# Nanobody mutations against a bacterial DUF7674 domain-containing protein

Target, a bacterial DUF7674 domain-containing protein: MNSKKLNMMLIENFPNLIDKYNEEVEWQEGDDTGSHTVYGDVLAPYLIECIVQNNESEVIKILKFIERILELNIKYSDEVIAFSILERIEYEYRNSILLNSNYGELSKKVIEEIRKFNSQ

Starting nanobody binder, numbered sequentially: QVQLVESGGGLVQAGGSLRLSCAASGNISIFRTWGWYRQTPGSQRELVATIYLFVNSTAGNTNYVDSVKGRFTISGDNAKNTVYLQMSSLKPEDTAVYYCNLELNGGSRRREYTYWGQGTQVTVSS

A model of the two together, with the target as the first chain:
Amino acid sequence: MNSKKLNMMLIENFPNLIDKYNEEVEWQEGDDTGSHTVYGDVLAPYLIECIVQNNESEVIKILKFIERILELNIKYSDEVIAFSILERIEYEYRNSILLNSNYGELSKKVIEEIRKFNSQ
Amino acid sequence: QVQLVESGGGLVQAGGSLRLSCAASGNISIFRTWGWYRQTPGSQRELVATIYLFVNSTAGNTNYVDSVKGRFTISGDNAKNTVYLQMSSLKPEDTAVYYCNLELNGGSRRREYTYWGQGTQVTVSS
Repeated sequence: MNSKKLNMMLIENFPNLIDKYNEEVEWQEGDDTGSHTVYGDVLAPYLIECIVQNNESEVIKILKFIERILELNIKYSDEVIAFSILERIEYEYRNSILLNSNYGELSKKVIEEIRKFNSQ
Repeated sequence: QVQLVESGGGLVQAGGSLRLSCAASGNISIFRTWGWYRQTPGSQRELVATIYLFVNSTAGNTNYVDSVKGRFTISGDNAKNTVYLQMSSLKPEDTAVYYCNLELNGGSRRREYTYWGQGTQVTVSS
């Protein structure tokens, strides 16, 4: 798993993000732009937008996509999901019923560990 | 801070087996890469095996140096914050001080922390 492959997975699953993706990577390394940056600047803001708008179906779609990535059990992609998506979301939307009702099982474990680490 | 304590070394005859353990104390994150390294006098410390364990994963991503493939097995127990190295078919060439290594990802700062144990002697007699 490298940044290019993980970035292409994002766009294949969310083609509506192509304009934001191109905007993000144009001034960097293109498709080889680090996935912490791509997921943090493209997917995370989109998820937040969907939460704010109460777009439940799209929130669920995004959370399922995140869960599928965690199921791969790959260090690089796990760290991208944890630190570029879930850490920010947990910090900003800890009490969101929409999120907390729809996280997958692996995502819940990552959230639990983030909470434990940050409570120290 | 994290402290690592190795155990299980000792003297064994060629063809024998040993199981090394390394236990971590302190707060460790879910993104854990454990490693075993070994060193003989006058040589650089050599990677032996690594394992990446995701929380509650039963199948870690492992890597081994070629000289130990099929003979050594790295495994972990997240509930005990412990990594193991099962060494089988031991050869005199495996004689070394074995070191446990733990690499953690530091959360929101994205800092990586690396910790080393004190080492445990493994001696394989011919």

All structures and effects on binding here were computational predictions, not measurements.

## Round 1: F31Y+A59G+N105E

The binder's Phe31 (CDR1) lay against target Asp78, Glu79, Ala82 and Phe83, and its Ala59 (CDR2) grazed target Asn73. Its Asn105 (CDR3) touched target Phe83 and hydrogen-bonded to Glu79. Predicted affinity fell relative to the parent, the best design so far. The variant could not be placed reliably, though a glutamate beside target Glu79 may have been repelled.

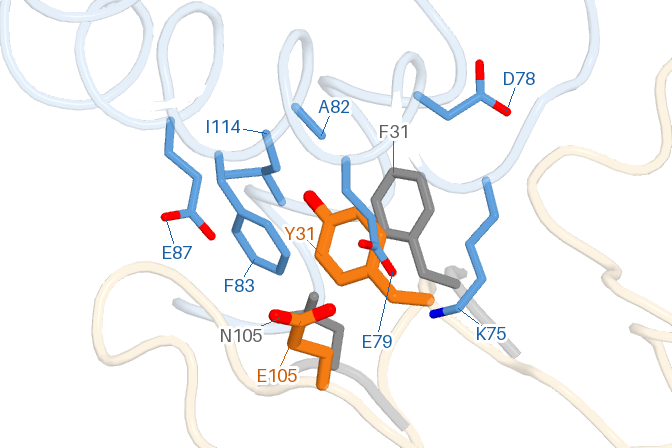
F31Y and N105E near target Glu79 and Phe83, with old side chains gray, new ones orange and target residues blue. Each close-up shows one of several predicted models, with close polar atoms joined by dashes; the description keeps to bonds found in a majority of the models.

## Round 2: Y52F+E103L

Binder Tyr52 (CDR2) rested on target Lys75 and hydrogen-bonded to Asp78, while binder Glu103 formed a salt bridge with that lysine. The mutations were predicted to destabilize the complex greatly. No dependable binding geometry emerged. Both removed polar partners of charged target residues, a plausible cost.

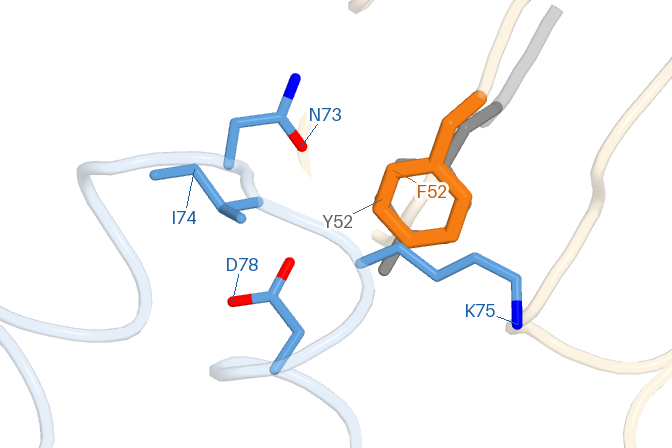
Y52F beside target Lys75 and Asp78.

## Round 3: N27F+F54N

Binder Asn27 touched target Gln120, and binder Phe54 sat among target Leu70, Asp78, Leu106 and Val110. Predicted affinity hardly moved, and the parent stayed. The new Phe27 met target Lys116, while Asn54 hydrogen-bonded to target Asn73, Asp78 and the Leu70 backbone. These bonds may have offset the lost hydrophobic packing.

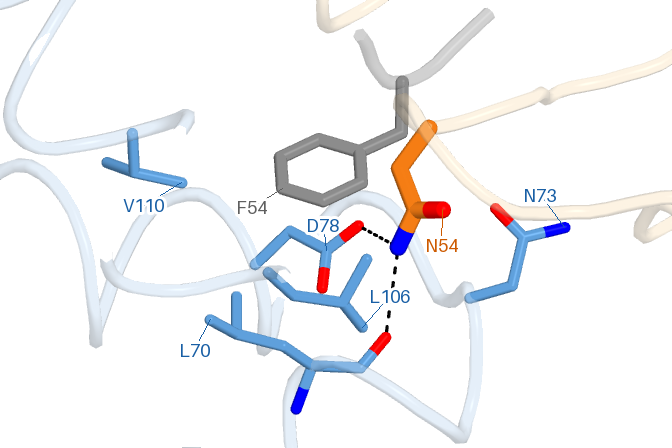
F54N among target Leu70, Asn73 and Asp78.

## Round 4: F54Y+N105Y

Tyrosines replaced binder Phe54, in the target's hydrophobic patch around Leu70, and binder Asn105, the partner of target Glu79. This variant was predicted to bind more weakly and was dropped. Its placement was too uncertain for contacts to explain why.

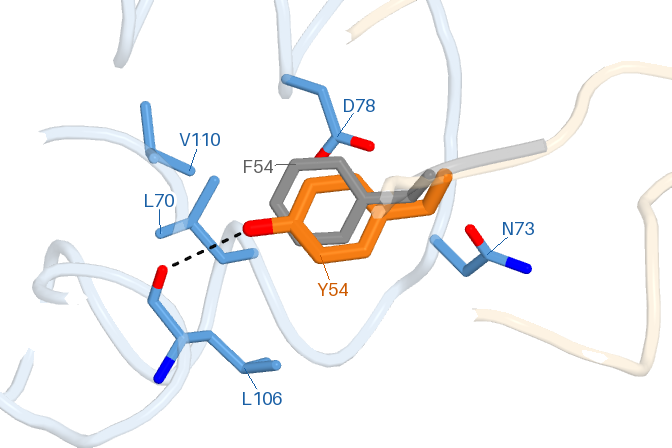
F54Y near target Leu70, Leu106 and Val110.

## Round 5: I30V+Y52K+N56D

Binder Ile30 contacted target Val110 and Glu113, binder Tyr52 held target Lys75 and Asp78, and binder Asn56 touched target Lys109. The variant was far inferior by the score. No reliable complex was modelled, but exchanging the tyrosine ring for a positive charge beside target Lys75 was a possible cause.

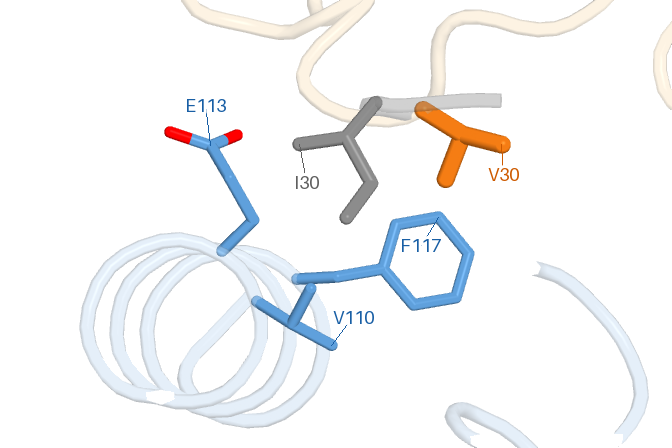
I30V laid onto the parent's pose, near target Val110, Glu113 and Phe117.

## Round 6: R32S+G106P

Binder Arg32 and Gly106 only brushed target Glu113 and Phe117, respectively. Predicted binding was essentially unchanged, so the parent remained. Ser32 had no lasting partner, Pro106 leaned on target Phe117, and binder Asn27 left target Gln120. Small gains and losses apparently cancelled.

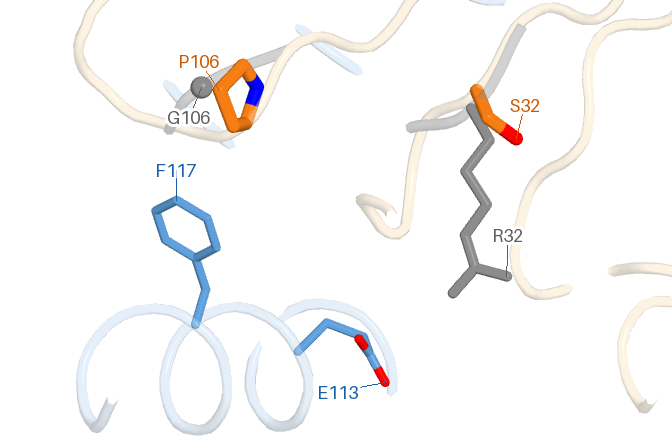
G106P and R32S near target Phe117 and Glu113.

## Round 7: F31L+G106R+S108G

Binder Phe31 lay along the target helix from Asp78 to Phe83, binder Gly106 skimmed target Phe117, and the backbone of binder Ser108 bonded to target Glu87. Predicted affinity rose, and this became the parent. Leu31 kept the helix contacts except target Ala82, Arg106 lay against target Phe117, and Gly108 scarcely reached target Glu87. Arginine's long side chain covering an aromatic ring may have helped, although no mutation was tested alone.

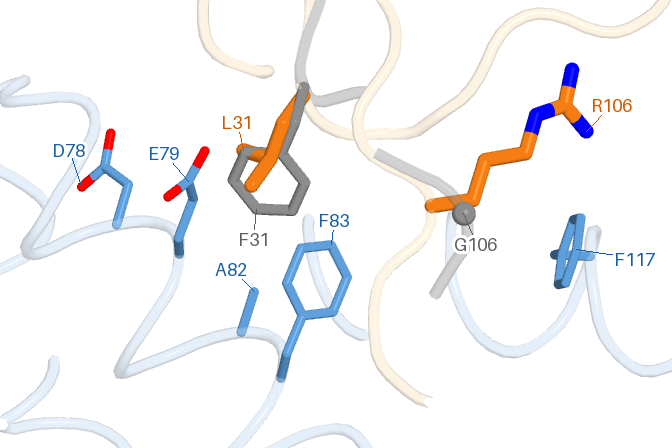
F31L and G106R with target Glu79, Phe83 and Phe117.

## Round 8: R32N+N105R

In this parent, binder Arg32 formed a salt bridge with target Glu113, and binder Asn105 still contacted target Glu79 and Phe83. The pair was predicted to destabilize the complex and was discarded. Asn32 made no stable contact, while Arg105 touched target Phe83 and paired with Glu79. The new salt bridge perhaps failed to repay the lost one.

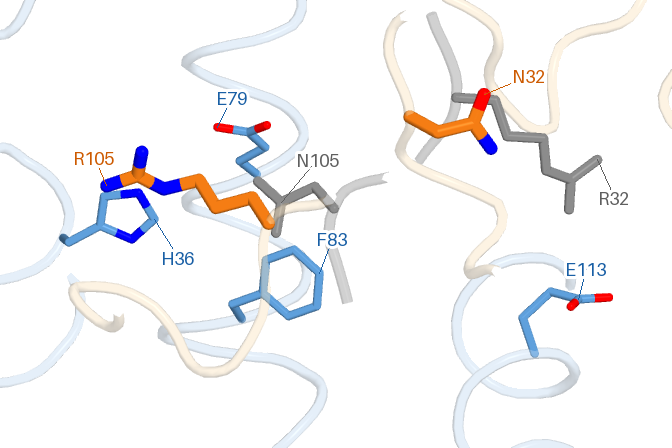
N105R and R32N with target Glu79, Phe83 and Glu113.

## Round 9: S29F+N105R+G107P

Binder Ser29 had no consistent partner, binder Asn105 bonded to target Glu79, and binder Gly107 grazed target Phe83. Predicted to bind more tightly, the variant became the parent. Phe29 nestled among target Phe83, Glu113, Ile114 and Phe117, and Pro107 also covered the last two. Arg105 touched only target Phe83, and binder Glu103 lost its salt bridge to target Lys75. Burial of this largely hydrophobic surface probably outweighed the polar losses.

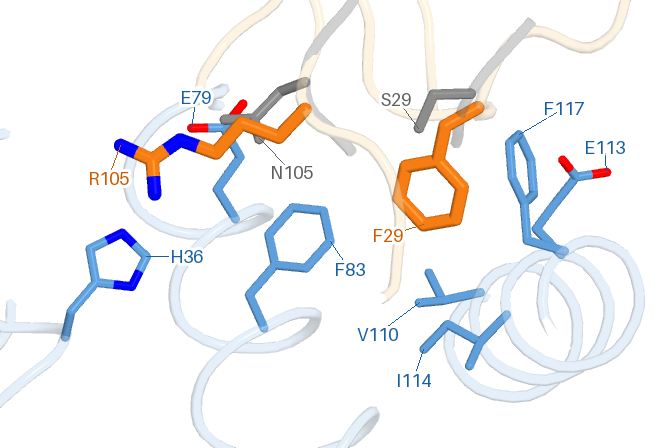
S29F and N105R near target Glu79, Phe83, Ile114 and Phe117.

## Round 10: N27K+F54G

Binder Asn27 now touched target Phe117, while binder Phe54 covered target Leu70, Leu106 and Val110 and bonded through its backbone to target Asn73. The variant was superior by the score and was carried forward. Lys27 contacted target Phe117 and Gln120 and hydrogen-bonded to the Phe117 backbone. Gly54 made little contact, but binder Val55 gained target Leu70, Lys109 and Val110, suggesting that a neighbor could take over the ring's hydrophobic role.

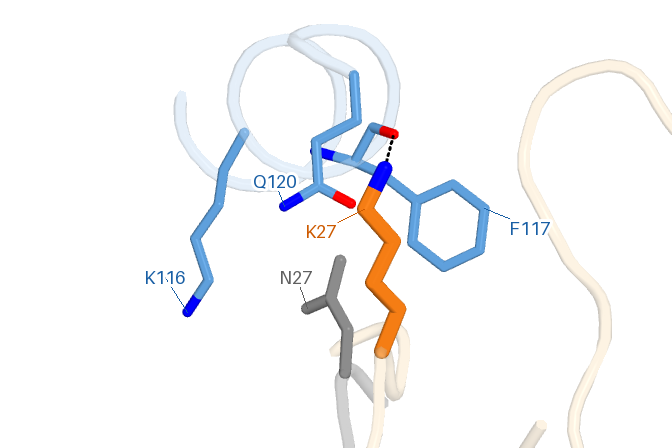
N27K beside target Lys116, Phe117 and Gln120.

## Round 11: F29S+L31Y+P107R

Binder Phe29 and Pro107 shared the surface around target Phe83 and Ile114, and binder Leu31 touched target Asp78 and Glu79. Predicted affinity fell sharply. Ser29 lost steady contact, although Tyr31 added target Ala82 and Phe83, and Arg107 formed a salt bridge with target Glu87. Those gains seemingly could not make up for uncovering the hydrophobic patch.

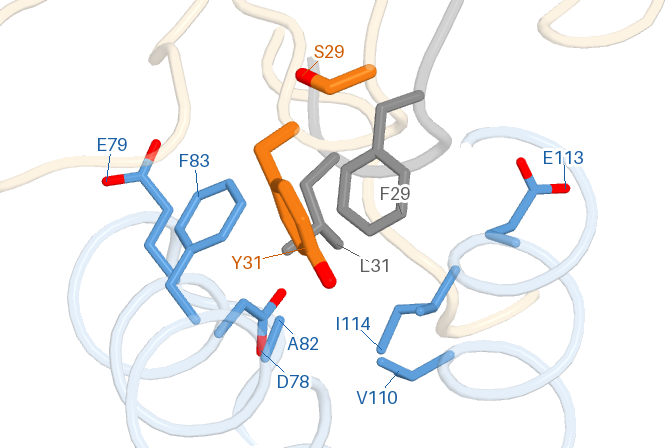
L31Y and F29S near target Asp78, Phe83 and Ile114.

## Round 12: F29A+G54N+R106I

Binder Phe29 contacted target Phe83, Glu113 and Ile114, binder Gly54 brushed target Asn73 and Asp78, and binder Arg106 lay on target Phe117. The variant was predicted to bind much more weakly. Ile106 kept its target partner and Asn54 added hydrogen bonds like those in round 3, but Ala29 held nothing. Loss of the Phe29 ring was the likeliest cause.

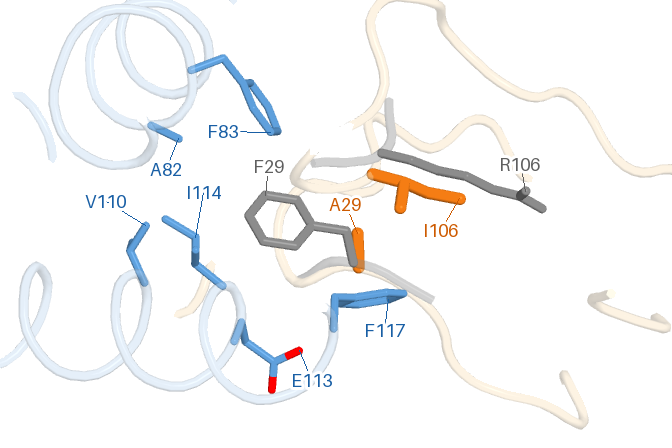
F29A and R106I near target Phe83, Ile114 and Phe117.

## Round 13: F29W+Y52R

Binder Phe29 occupied the patch around target Ile114, while binder Tyr52 spanned target Asn73, Ile74 and Lys75 and bonded to Asp78. The mutations were predicted to destabilize the complex severely, and the variant had no trustworthy placement. Tryptophan may have been too bulky, or arginine unsuited to the neighborhood of target Lys75.

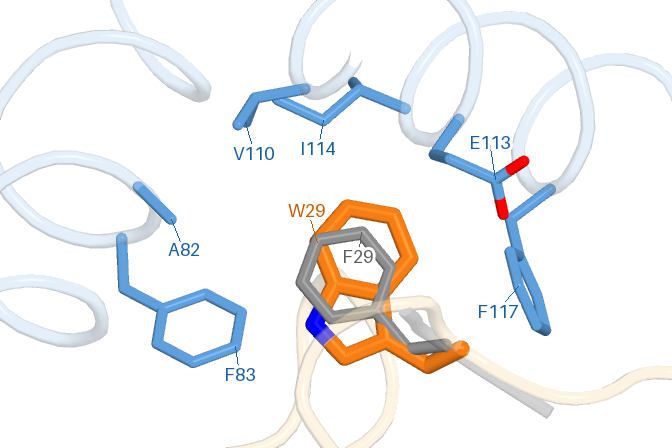
F29W among target Phe83, Glu113 and Ile114.

## Round 14: L104F

Binder Leu104 (CDR3) had no persistent contact with the target. With phenylalanine there, predicted affinity rose, giving a new parent. Phe104 only grazed target Phe117, and the backbone of binder Gly54 gained a hydrogen bond to target Asn73. Direct contacts explained little, though the ring may have helped position the loops.

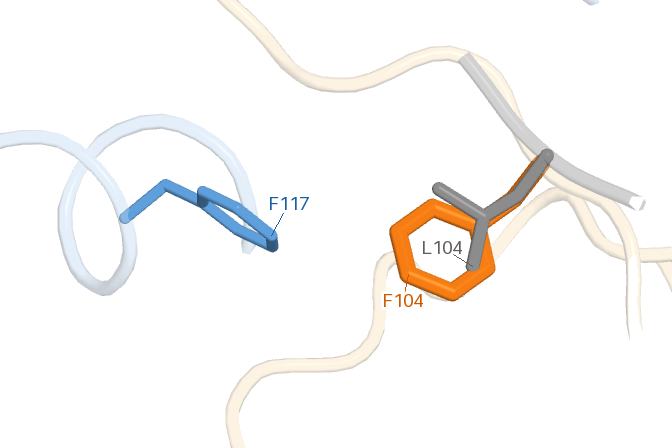
L104F near target Phe117.

## Round 15: G54Y+E112D

Binder Gly54 bonded to target Asn73, and binder Glu112 formed a salt bridge with target Lys75 close to the like-charged Glu79. The variant scored about level with the parent, which was retained. Tyr54 rested against target Asn73, while Asp112 lost the bridge and stayed near target Glu79. Either the bridge mattered little or the new packing compensated.

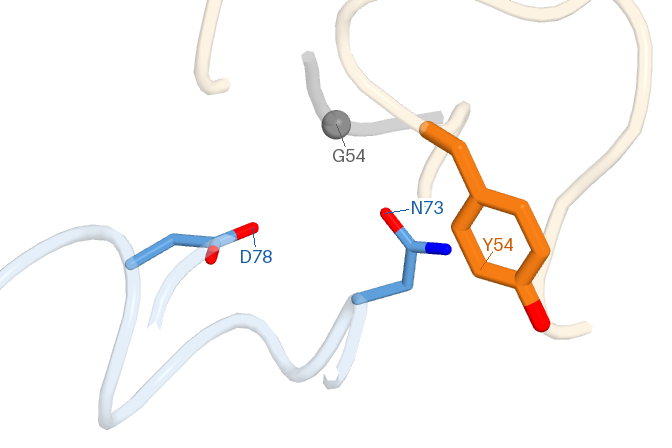
G54Y beside target Asn73 and Asp78.

## Round 16: A59L

Binder Ala59 hydrogen-bonded through its backbone to target Asn73. Leucine left predicted affinity about the same and was not adopted. The bond persisted, presumably because it did not depend on the side chain.

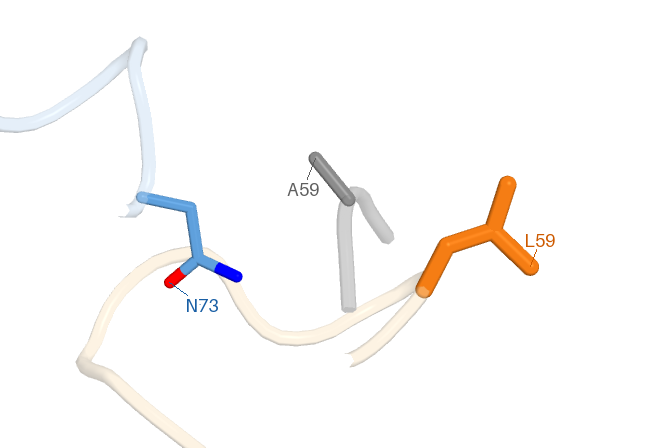
A59L beside target Asn73.

## Round 17: F29S+N56T+P107F

Binder Phe29 and Pro107 both covered target Phe83 and Phe117, while binder Asn56 touched target Leu106 and bonded to Asn73 and the Glu71 backbone. The variant was inferior by the score and was set aside. Ser29 made only glancing contact, and Thr56 lost the bond to target Glu71. Phe107 spread across target Ala82, Phe83, Glu87, Glu113, Ile114 and Phe117, perhaps replacing the missing ring only in part.

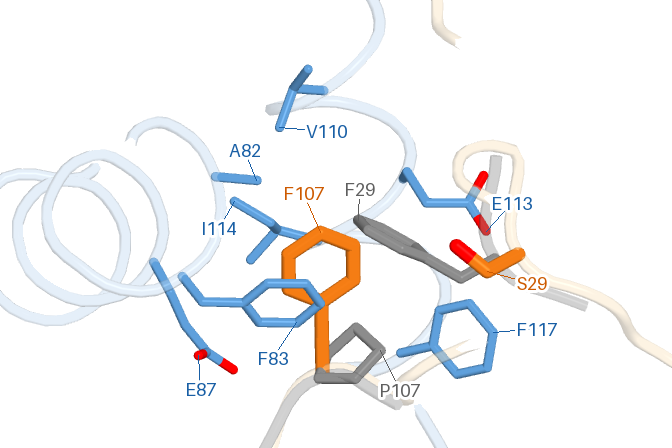
P107F and F29S around target Phe83, Ile114 and Phe117.

## N27K+S29F+F31L+F54G+L104F+N105R+G106R+G107P+S108G

The best design came from round 14 and also carried the mutations of rounds 7, 9 and 10. It had a confidently modelled interface and was predicted to bind far more tightly than the start.

Final sequence: QVQLVESGGGLVQAGGSLRLSCAASGKIFILRTWGWYRQTPGSQRELVATIYLGVNSTAGNTNYVDSVKGRFTISGDNAKNTVYLQMSSLKPEDTAVYYCNLEFRRPGRRREYTYWGQGTQVTVSS

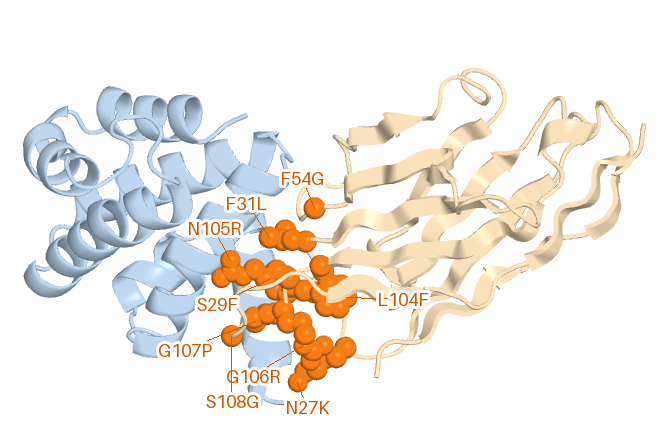
The final complex, with the target pale blue, the binder pale orange and side chains differing from the start as orange spheres.

The predictions favored hydrophobic cover for target Phe83, Ile114 and Phe117, supplied by binder Phe29 and Pro107 and flanked by the long side chains of Lys27, Arg105 and Arg106. Nearby binder Phe104 gave the only gain traced to a single mutation. On the polar surface around target Lys75 and Asp78, they favored binder Tyr52, with a ring for packing and a hydroxyl for hydrogen bonding. Binder Val55 provided nonpolar contact with target Leu70, Leu106 and Val110, while binder Asn56 and the CDR2 backbone bonded to target Glu71 and Asn73. Binder positions 54 and 59 tolerated varied side chains.

The predictions disfavored shrinking binder Phe29 or replacing binder Tyr52: every such variant scored lower, although each also carried other mutations. Added salt bridges or hydrogen bonds did not rescue predicted affinity once the Phe29 ring was gone.